The nanobody covered a charged helix on a Rib/alpha-like domain-containing protein from Staphylococcus simulans, along with a neighbouring loop and the edges of nearby strands.

Target sequence: MKYDPKAGEITKHFGEKATPDEVKSKVTVPGYPENSQPYTVTVDEAKIPDGQTPGEVEVPATVTYPDKTTDVVNVKVTTGPKDSDTYEPTTGEIKKHTVHLQLKKK

Starting nanobody: QVQLVESGGGLVRTGGSLRLSCAASGSSISDYIVKWYRQAPGLQREWIATIYPGAQRDYASSVEGRFTGSRENEETVYLYLNNLEPEDTAVYYCEVSDPDKSRSYWGQGTQVTVSS

Computed backbone of the complex, before any changes:
Amino acid sequence: MKYDPKAGEITKHFGEKATPDEVKSKVTVPGYPENSQPYTVTVDEAKIPDGQTPGEVEVPATVTYPDKTTDVVNVKVTTGPKDSDTYEPTTGEIKKHTVHLQLKKK
Amino acid sequence: QVQLVESGGGLVRTGGSLRLSCAASGSSISDYIVKWYRQAPGLQREWIATIYPGAQRDYASSVEGRFTGSRENEETVYLYLNNLEPEDTAVYYCEVSDPDKSRSYWGQGTQVTVSS
């Protein structure tokens, strides 16, 4: 029987780094029996974004089954925008925020 | 938003078994990361197990093969402690983490005491 692992995604605020366990938790294996020997998931921690660069990164995660075969899936990790980029004044565009809102649209 | 109740600790002889539970009454924790830690008197808190969503599990080498995590319903995670030794005497804690919010909740701990 061949399993087909699925990867979710994580969104973090600027300055926050996802932990390896958070990334691993987004990997699921539909149809895998919970009462059998477990699979494990490993993540290259060096590829987890440090939270200092807004944007989306794919982080590879390797699923290792009890028979030692593997599958690889990619977990999407998104770092949100900086506060300074959220509240910066604009000149003639609809992306200015007011003091009353404390949030900015672009 | 998650209220945790730990239970299942007690006094047991060497070689005995216990089942600890970490229950979130009224809330599903099926998508949360559940970790077990223990702290013996005078020692630092030690990670012993992580029960991820689904069937993924990870164990510290000191307990691998003796302790087994299980998800038996959406509100409760169990830790089965087998072949207990006096060195396993500690307060056992569960931590339940929401991976999307980098937020965790802790139980108050349950005492496990293993006599010779």

Numbering runs sequentially along each chain, without an antibody scheme. All structures and binding effects here were computed, not measured.

At the start, the binder's Ile33, Tyr52 and Pro99 lay against the target helix, where its Lys35 and Asp100 formed salt bridges to Asp21 and Lys26, respectively. CDR2 residues 55 to 57 met the target loop around Tyr39, and Ser102 in CDR3 hydrogen-bonded to the target's Lys12. Each mutant was made from, and compared with, the parent, meaning the best design up to that point.

## Y52L and P53I

For this CDR2 pair, predicted affinity went sharply down. Tyr52 had hydrogen-bonded to the target's Asp21 and rested against Asp21, Lys24 and Ser25, while Pro53 only grazed Ser25 and Tyr39. The mutant could not be placed reliably, and either swap could have been responsible.

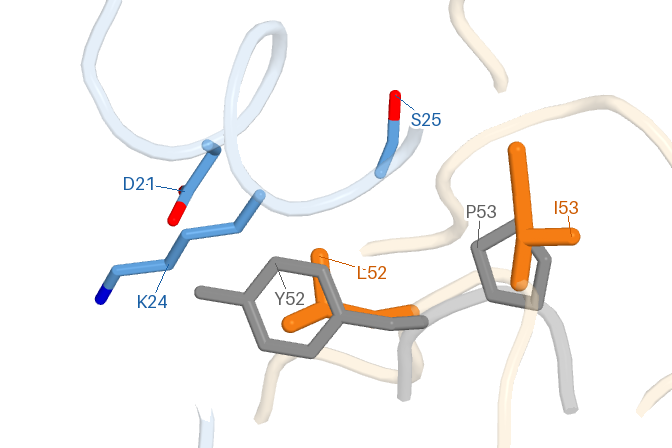
Y52L and P53I by the target's Asp21, Lys24 and Ser25, with old side chains gray, new ones orange and target residues blue. The close-ups each come from a single predicted structure, whose polar contacts are dashed; the text follows the consensus of the predictions, so the two can differ.

## G54Y and S102W

Checked in silico, G54Y with S102W looked like a major downgrade. Gly54 in CDR2 had just brushed the target's Glu34, and Ser102 had bonded to Lys12. No convincing complex emerged, perhaps because one or both bulky rings lacked room.

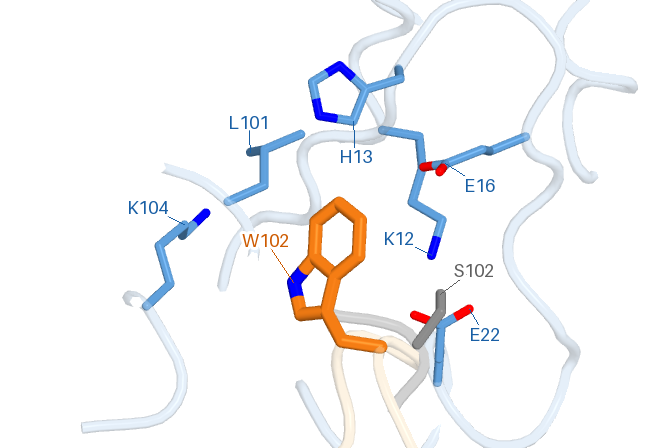
S102W near the target's Lys12, Glu16 and Glu22.

## Y52Q

Y52Q alone was predicted to make the binder far less potent, again leaving no dependable binding mode. Glutamine can hydrogen-bond, but it lacks the flat ring that had covered the target's Asp21, Lys24 and Ser25. Polarity alone apparently could not replace that surface.

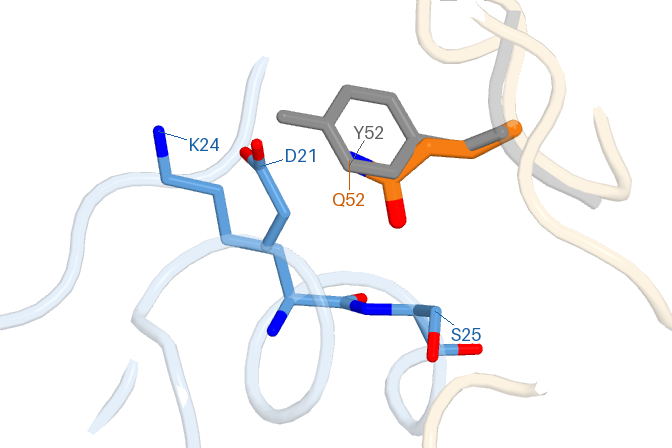
Y52Q laid onto the parent's pose, by the target's Asp21, Lys24 and Ser25.

## S102R

With S102R, predicted affinity fell. Serine's hydrogen bond to the target's Lys12 disappeared, and arginine found no stable partner. A long, positive side chain is probably a poor neighbour for that lysine.

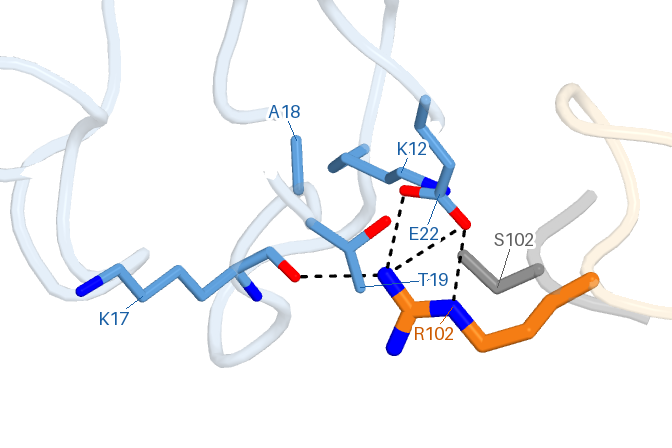
S102R near the target's Lys12 and Glu22.

## S102E

The opposite charge, S102E, also looked like a downgrade in the model. Glutamate lost the Lys12 bond and sat near the target's Glu16, while the binder's Asp100 came close to Glu22. With both charges present on this patch, small, neutral serine seemed the better fit.

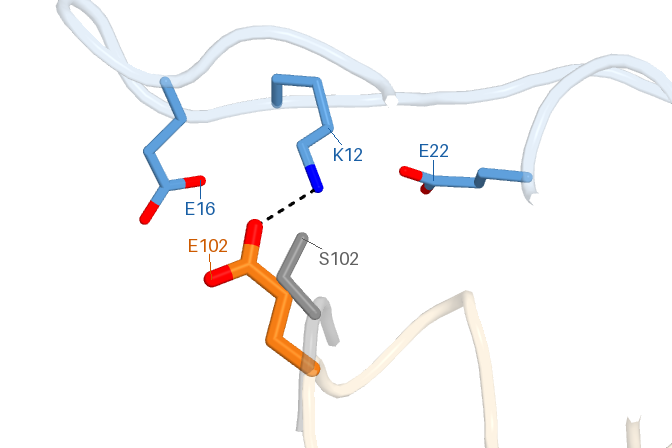
S102E among the target's Lys12, Glu16 and Glu22.

## Q56A

Q56A in CDR2 was predicted to strengthen binding, and this mutant became the parent. Gln56 had hydrogen-bonded to the backbone of the target's Lys24 and touched Tyr39 and Val41. Alanine kept only the Tyr39 contact, but the binder's Ala55 gained a backbone hydrogen bond to Tyr39. Removing the long side chain may have let CDR2 settle better against the target loop.

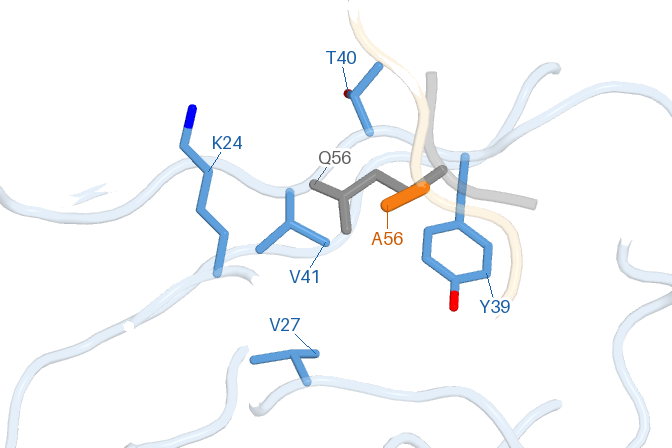
Q56A beside the target's Lys24, Tyr39 and Val41.

## Y52F and A56N

Predicted affinity rose with Y52F and A56N, and both were carried forward. Phe52 gave up the hydrogen bond to the target's Asp21 but still covered Asp21, Lys24 and Ser25, suggesting that the ring mattered more than the hydroxyl. Asn56 reached beyond Tyr39 to Thr40 and Val41. The binder's Asp58 lost a salt bridge to Lys24. Neither swap could be credited separately.

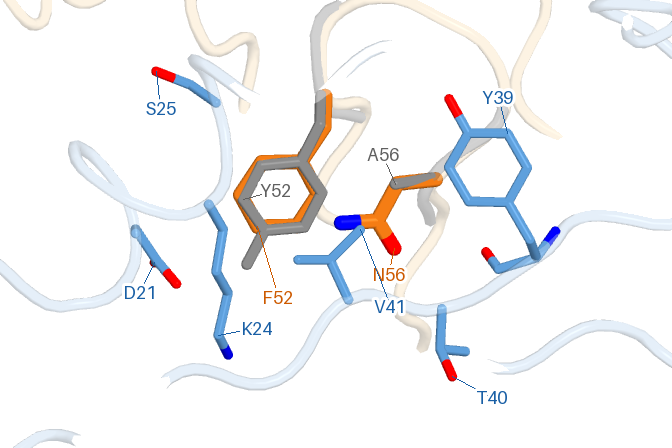
Y52F and A56N by the target's Asp21, Lys24, Ser25 and Tyr39 to Val41.

## K35L and P53V

In silico, K35L with P53V looked like a severe downgrade, with no trustworthy pose. Lys35 in CDR1 had formed a salt bridge with the target's Asp21, and Pro53 had leaned on Ser25. Leucine cannot pair with a carboxylate and valine lacks proline's backbone restraint, so either loss could have mattered.

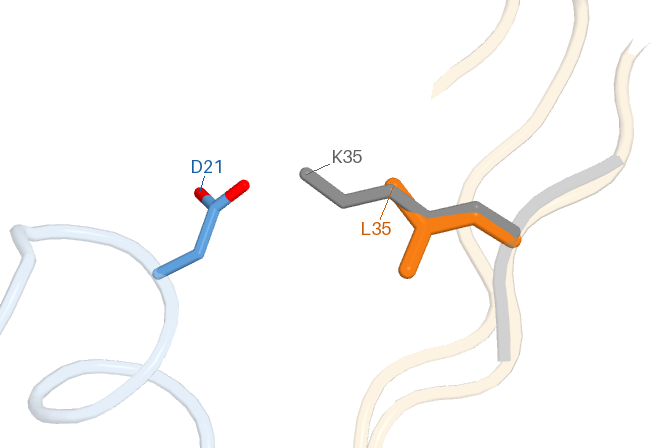
K35L laid onto the parent's pose, by the target's Asp21.

## D31E

D31E in CDR1 left the binder about equally potent by prediction, and the parent stayed. Neither acid made a lasting contact with the target, so an extra methylene had little to change.

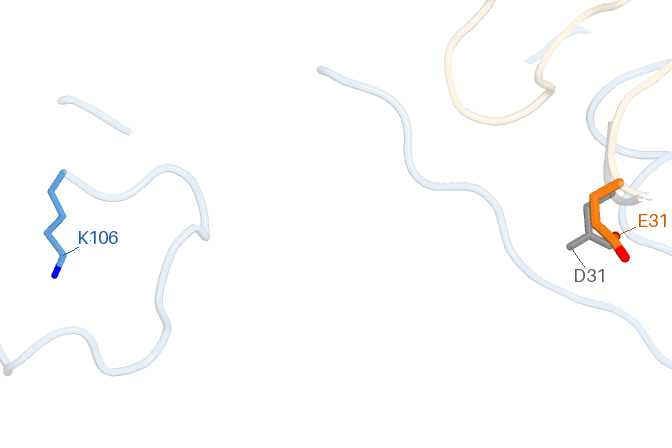
D31E with the target's Lys106.

## I33M and S102I

For I33M with S102I, predicted affinity dropped. Methionine touched the target's Asp21, Glu22 and Ser25, as Ile33 had, but Ile102 lost the Lys12 bond. Elsewhere, the binder's Asp58 approached the like-charged Asp21 and its Arg57 left Pro38, although Asp100 gained a hydrogen bond to the Thr11 backbone. The result fitted the earlier losses at 102 without clearing methionine.

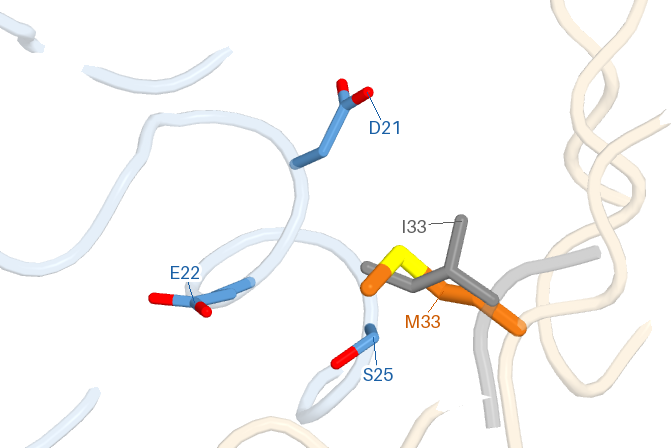
I33M against the target's Asp21, Glu22 and Ser25.

## N56P

N56P looked like a large downgrade when modelled. Proline retained the target's Tyr39 but lost Thr40 and Val41. The binder's Ala55 took over Pro38 from Arg57, and Asp58 regained its Lys24 salt bridge while nearing Asp21. Since alanine had worked with Tyr39 alone, I suspect proline's constrained backbone and missing amide hydrogen distorted CDR2.

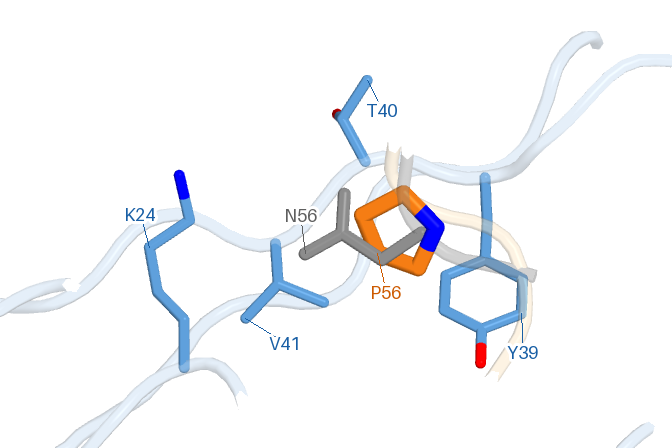
N56P beside the target's Lys24, Tyr39, Thr40 and Val41.

## Y32L and S97H

Y32L with S97H was predicted to make the binder more potent, giving a new parent. Position 32 in CDR1 had no persistent target contact before or after. In CDR3, Ser97 had also lacked a partner, whereas His97 lay against the target's Glu22 and hydrogen-bonded to it. The binder's Pro99 lost touch with Lys26. Histidine was the likelier contributor, though the swaps came together.

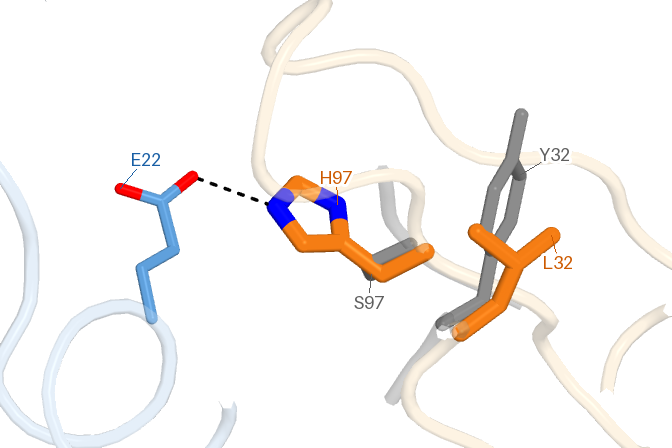
S97H and Y32L, with the target's Glu22.

## H97N

With H97N, predicted affinity fell steeply. Asparagine held neither the hydrogen bond nor the close contact with the target's Glu22, and the binder's Pro99 lost a backbone hydrogen bond to Lys12. Leu32 was still present, so this isolated histidine's value, which probably lay in reach and ring surface that serine and asparagine lack.

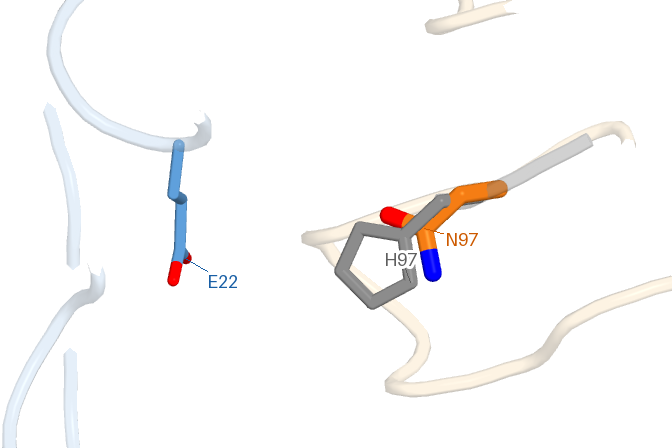
H97N by the target's Glu22.

## N56L

Checked computationally, N56L looked like a downgrade. Leucine still touched the target's Tyr39, Thr40 and Val41, but could not make the hydrogen bond Asn56 had in this parent to the Val41 backbone. The binder's Ala55 lost both its bond and its contact with Tyr39, Ile33 left Asp21, and Asp58 again sat by Lys24 and Asp21. Similar bulk without the amide seemed to unseat the loop.

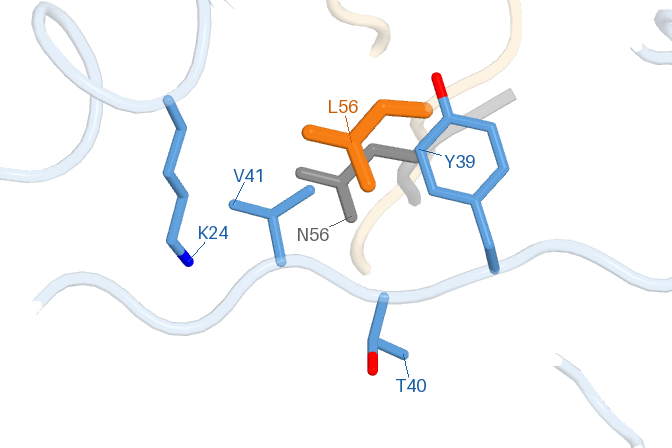
N56L beside the target's Lys24, Tyr39, Thr40 and Val41.

## I33Q

I33Q was predicted to leave the binder much less potent. Glutamine traded isoleucine's snug fit against the target's Asp21, Glu22 and Ser25 for a hydrogen bond to Ser25. The binder's Asn56 also lost its Val41 bond, and Arg57 its Pro38 contact. Polar as the helix is, this spot appeared to need a nonpolar partner.

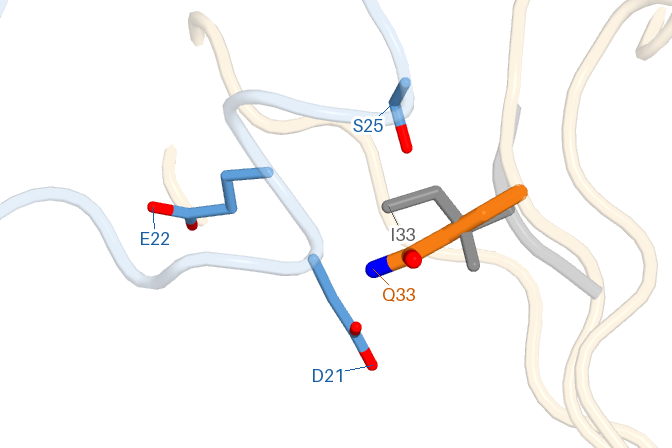
I33Q against the target's Asp21, Glu22 and Ser25.

## K35R and P99T

Predicted affinity stayed roughly flat with K35R and P99T, and neither was kept. Arginine preserved the salt bridge to the target's Asp21. Thr99 retained proline's Glu22 contact and backbone bond to Lys12, and added contacts with Ile10 and Lys26 and a hydrogen bond to Ser25. The binder's Asn56 lost its Val41 bond, which may have offset those gains.

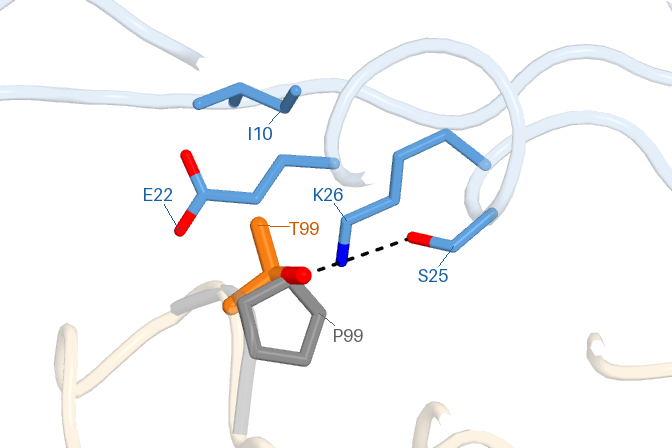
P99T among the target's Ile10, Glu22, Ser25 and Lys26.

## K35Y and R57W

In the model, K35Y with R57W looked like a drastic downgrade, and no credible complex formed. Lys35 had paired with the target's Asp21, while Arg57 in CDR2 had hydrogen-bonded to the Glu34 backbone and rested on Pro38. Both cations became bulky aromatics, so the blame could not be divided.

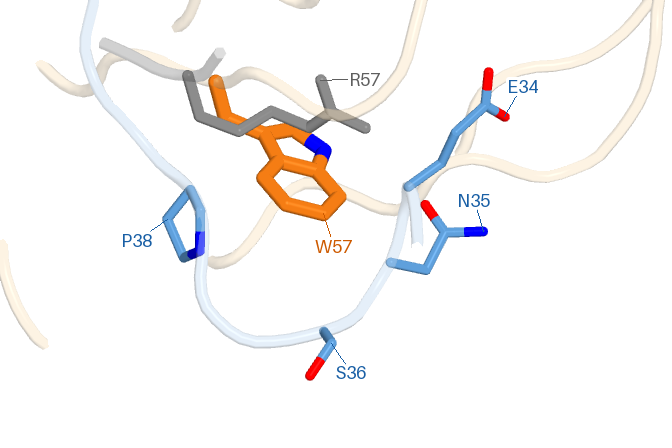
R57W laid onto the parent's pose, by the target's Glu34, Asn35 and Pro38.

## The resulting design

The best design overall was the Y32L and S97H mutant, which also carried Y52F and Q56N relative to the start. It was predicted to bind far better than the starting nanobody, with a confidently modelled interface in which framework residues Ser70 and Arg71 also met the target's Asn35.

Final nanobody: QVQLVESGGGLVRTGGSLRLSCAASGSSISDLIVKWYRQAPGLQREWIATIFPGANRDYASSVEGRFTGSRENEETVYLYLNNLEPEDTAVYYCEVHDPDKSRSYWGQGTQVTVSS

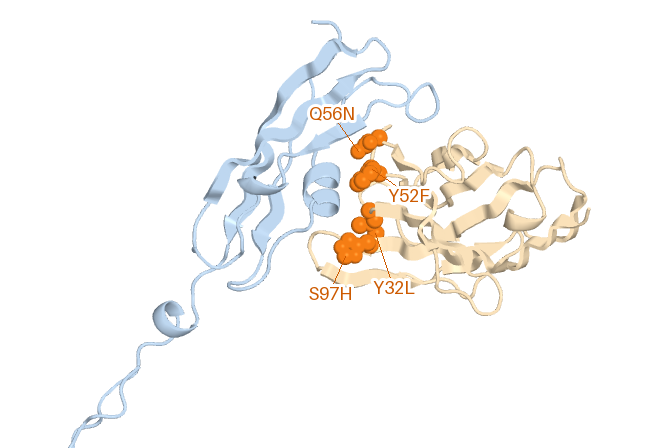
The final complex, with the target pale blue, the binder pale orange and side chains that differ from the start as orange spheres.

## What this target wants

Against the target helix, the predictions favor nonpolar isoleucine at binder position 33, an aromatic ring at 52 and histidine at 97 to engage Glu22. They also lean toward a cation at 35 for Asp21, although that position changed only in pairs. Asp100 paired with the target's Lys26 but was never varied.

Along the target's Tyr39 to Val41, they favor asparagine at 56, with the binder's Ala55 and Arg57 bonding to the adjoining loop. Beside the target's Lys12, they favor keeping small, neutral serine at 102.

The swaps predicted to be worth avoiding are glutamine at 33 or 52, proline or leucine at 56, asparagine at 97 and either charge at 102. Replacing Pro53 also deserves caution, though both poor mutants that did so carried a second swap.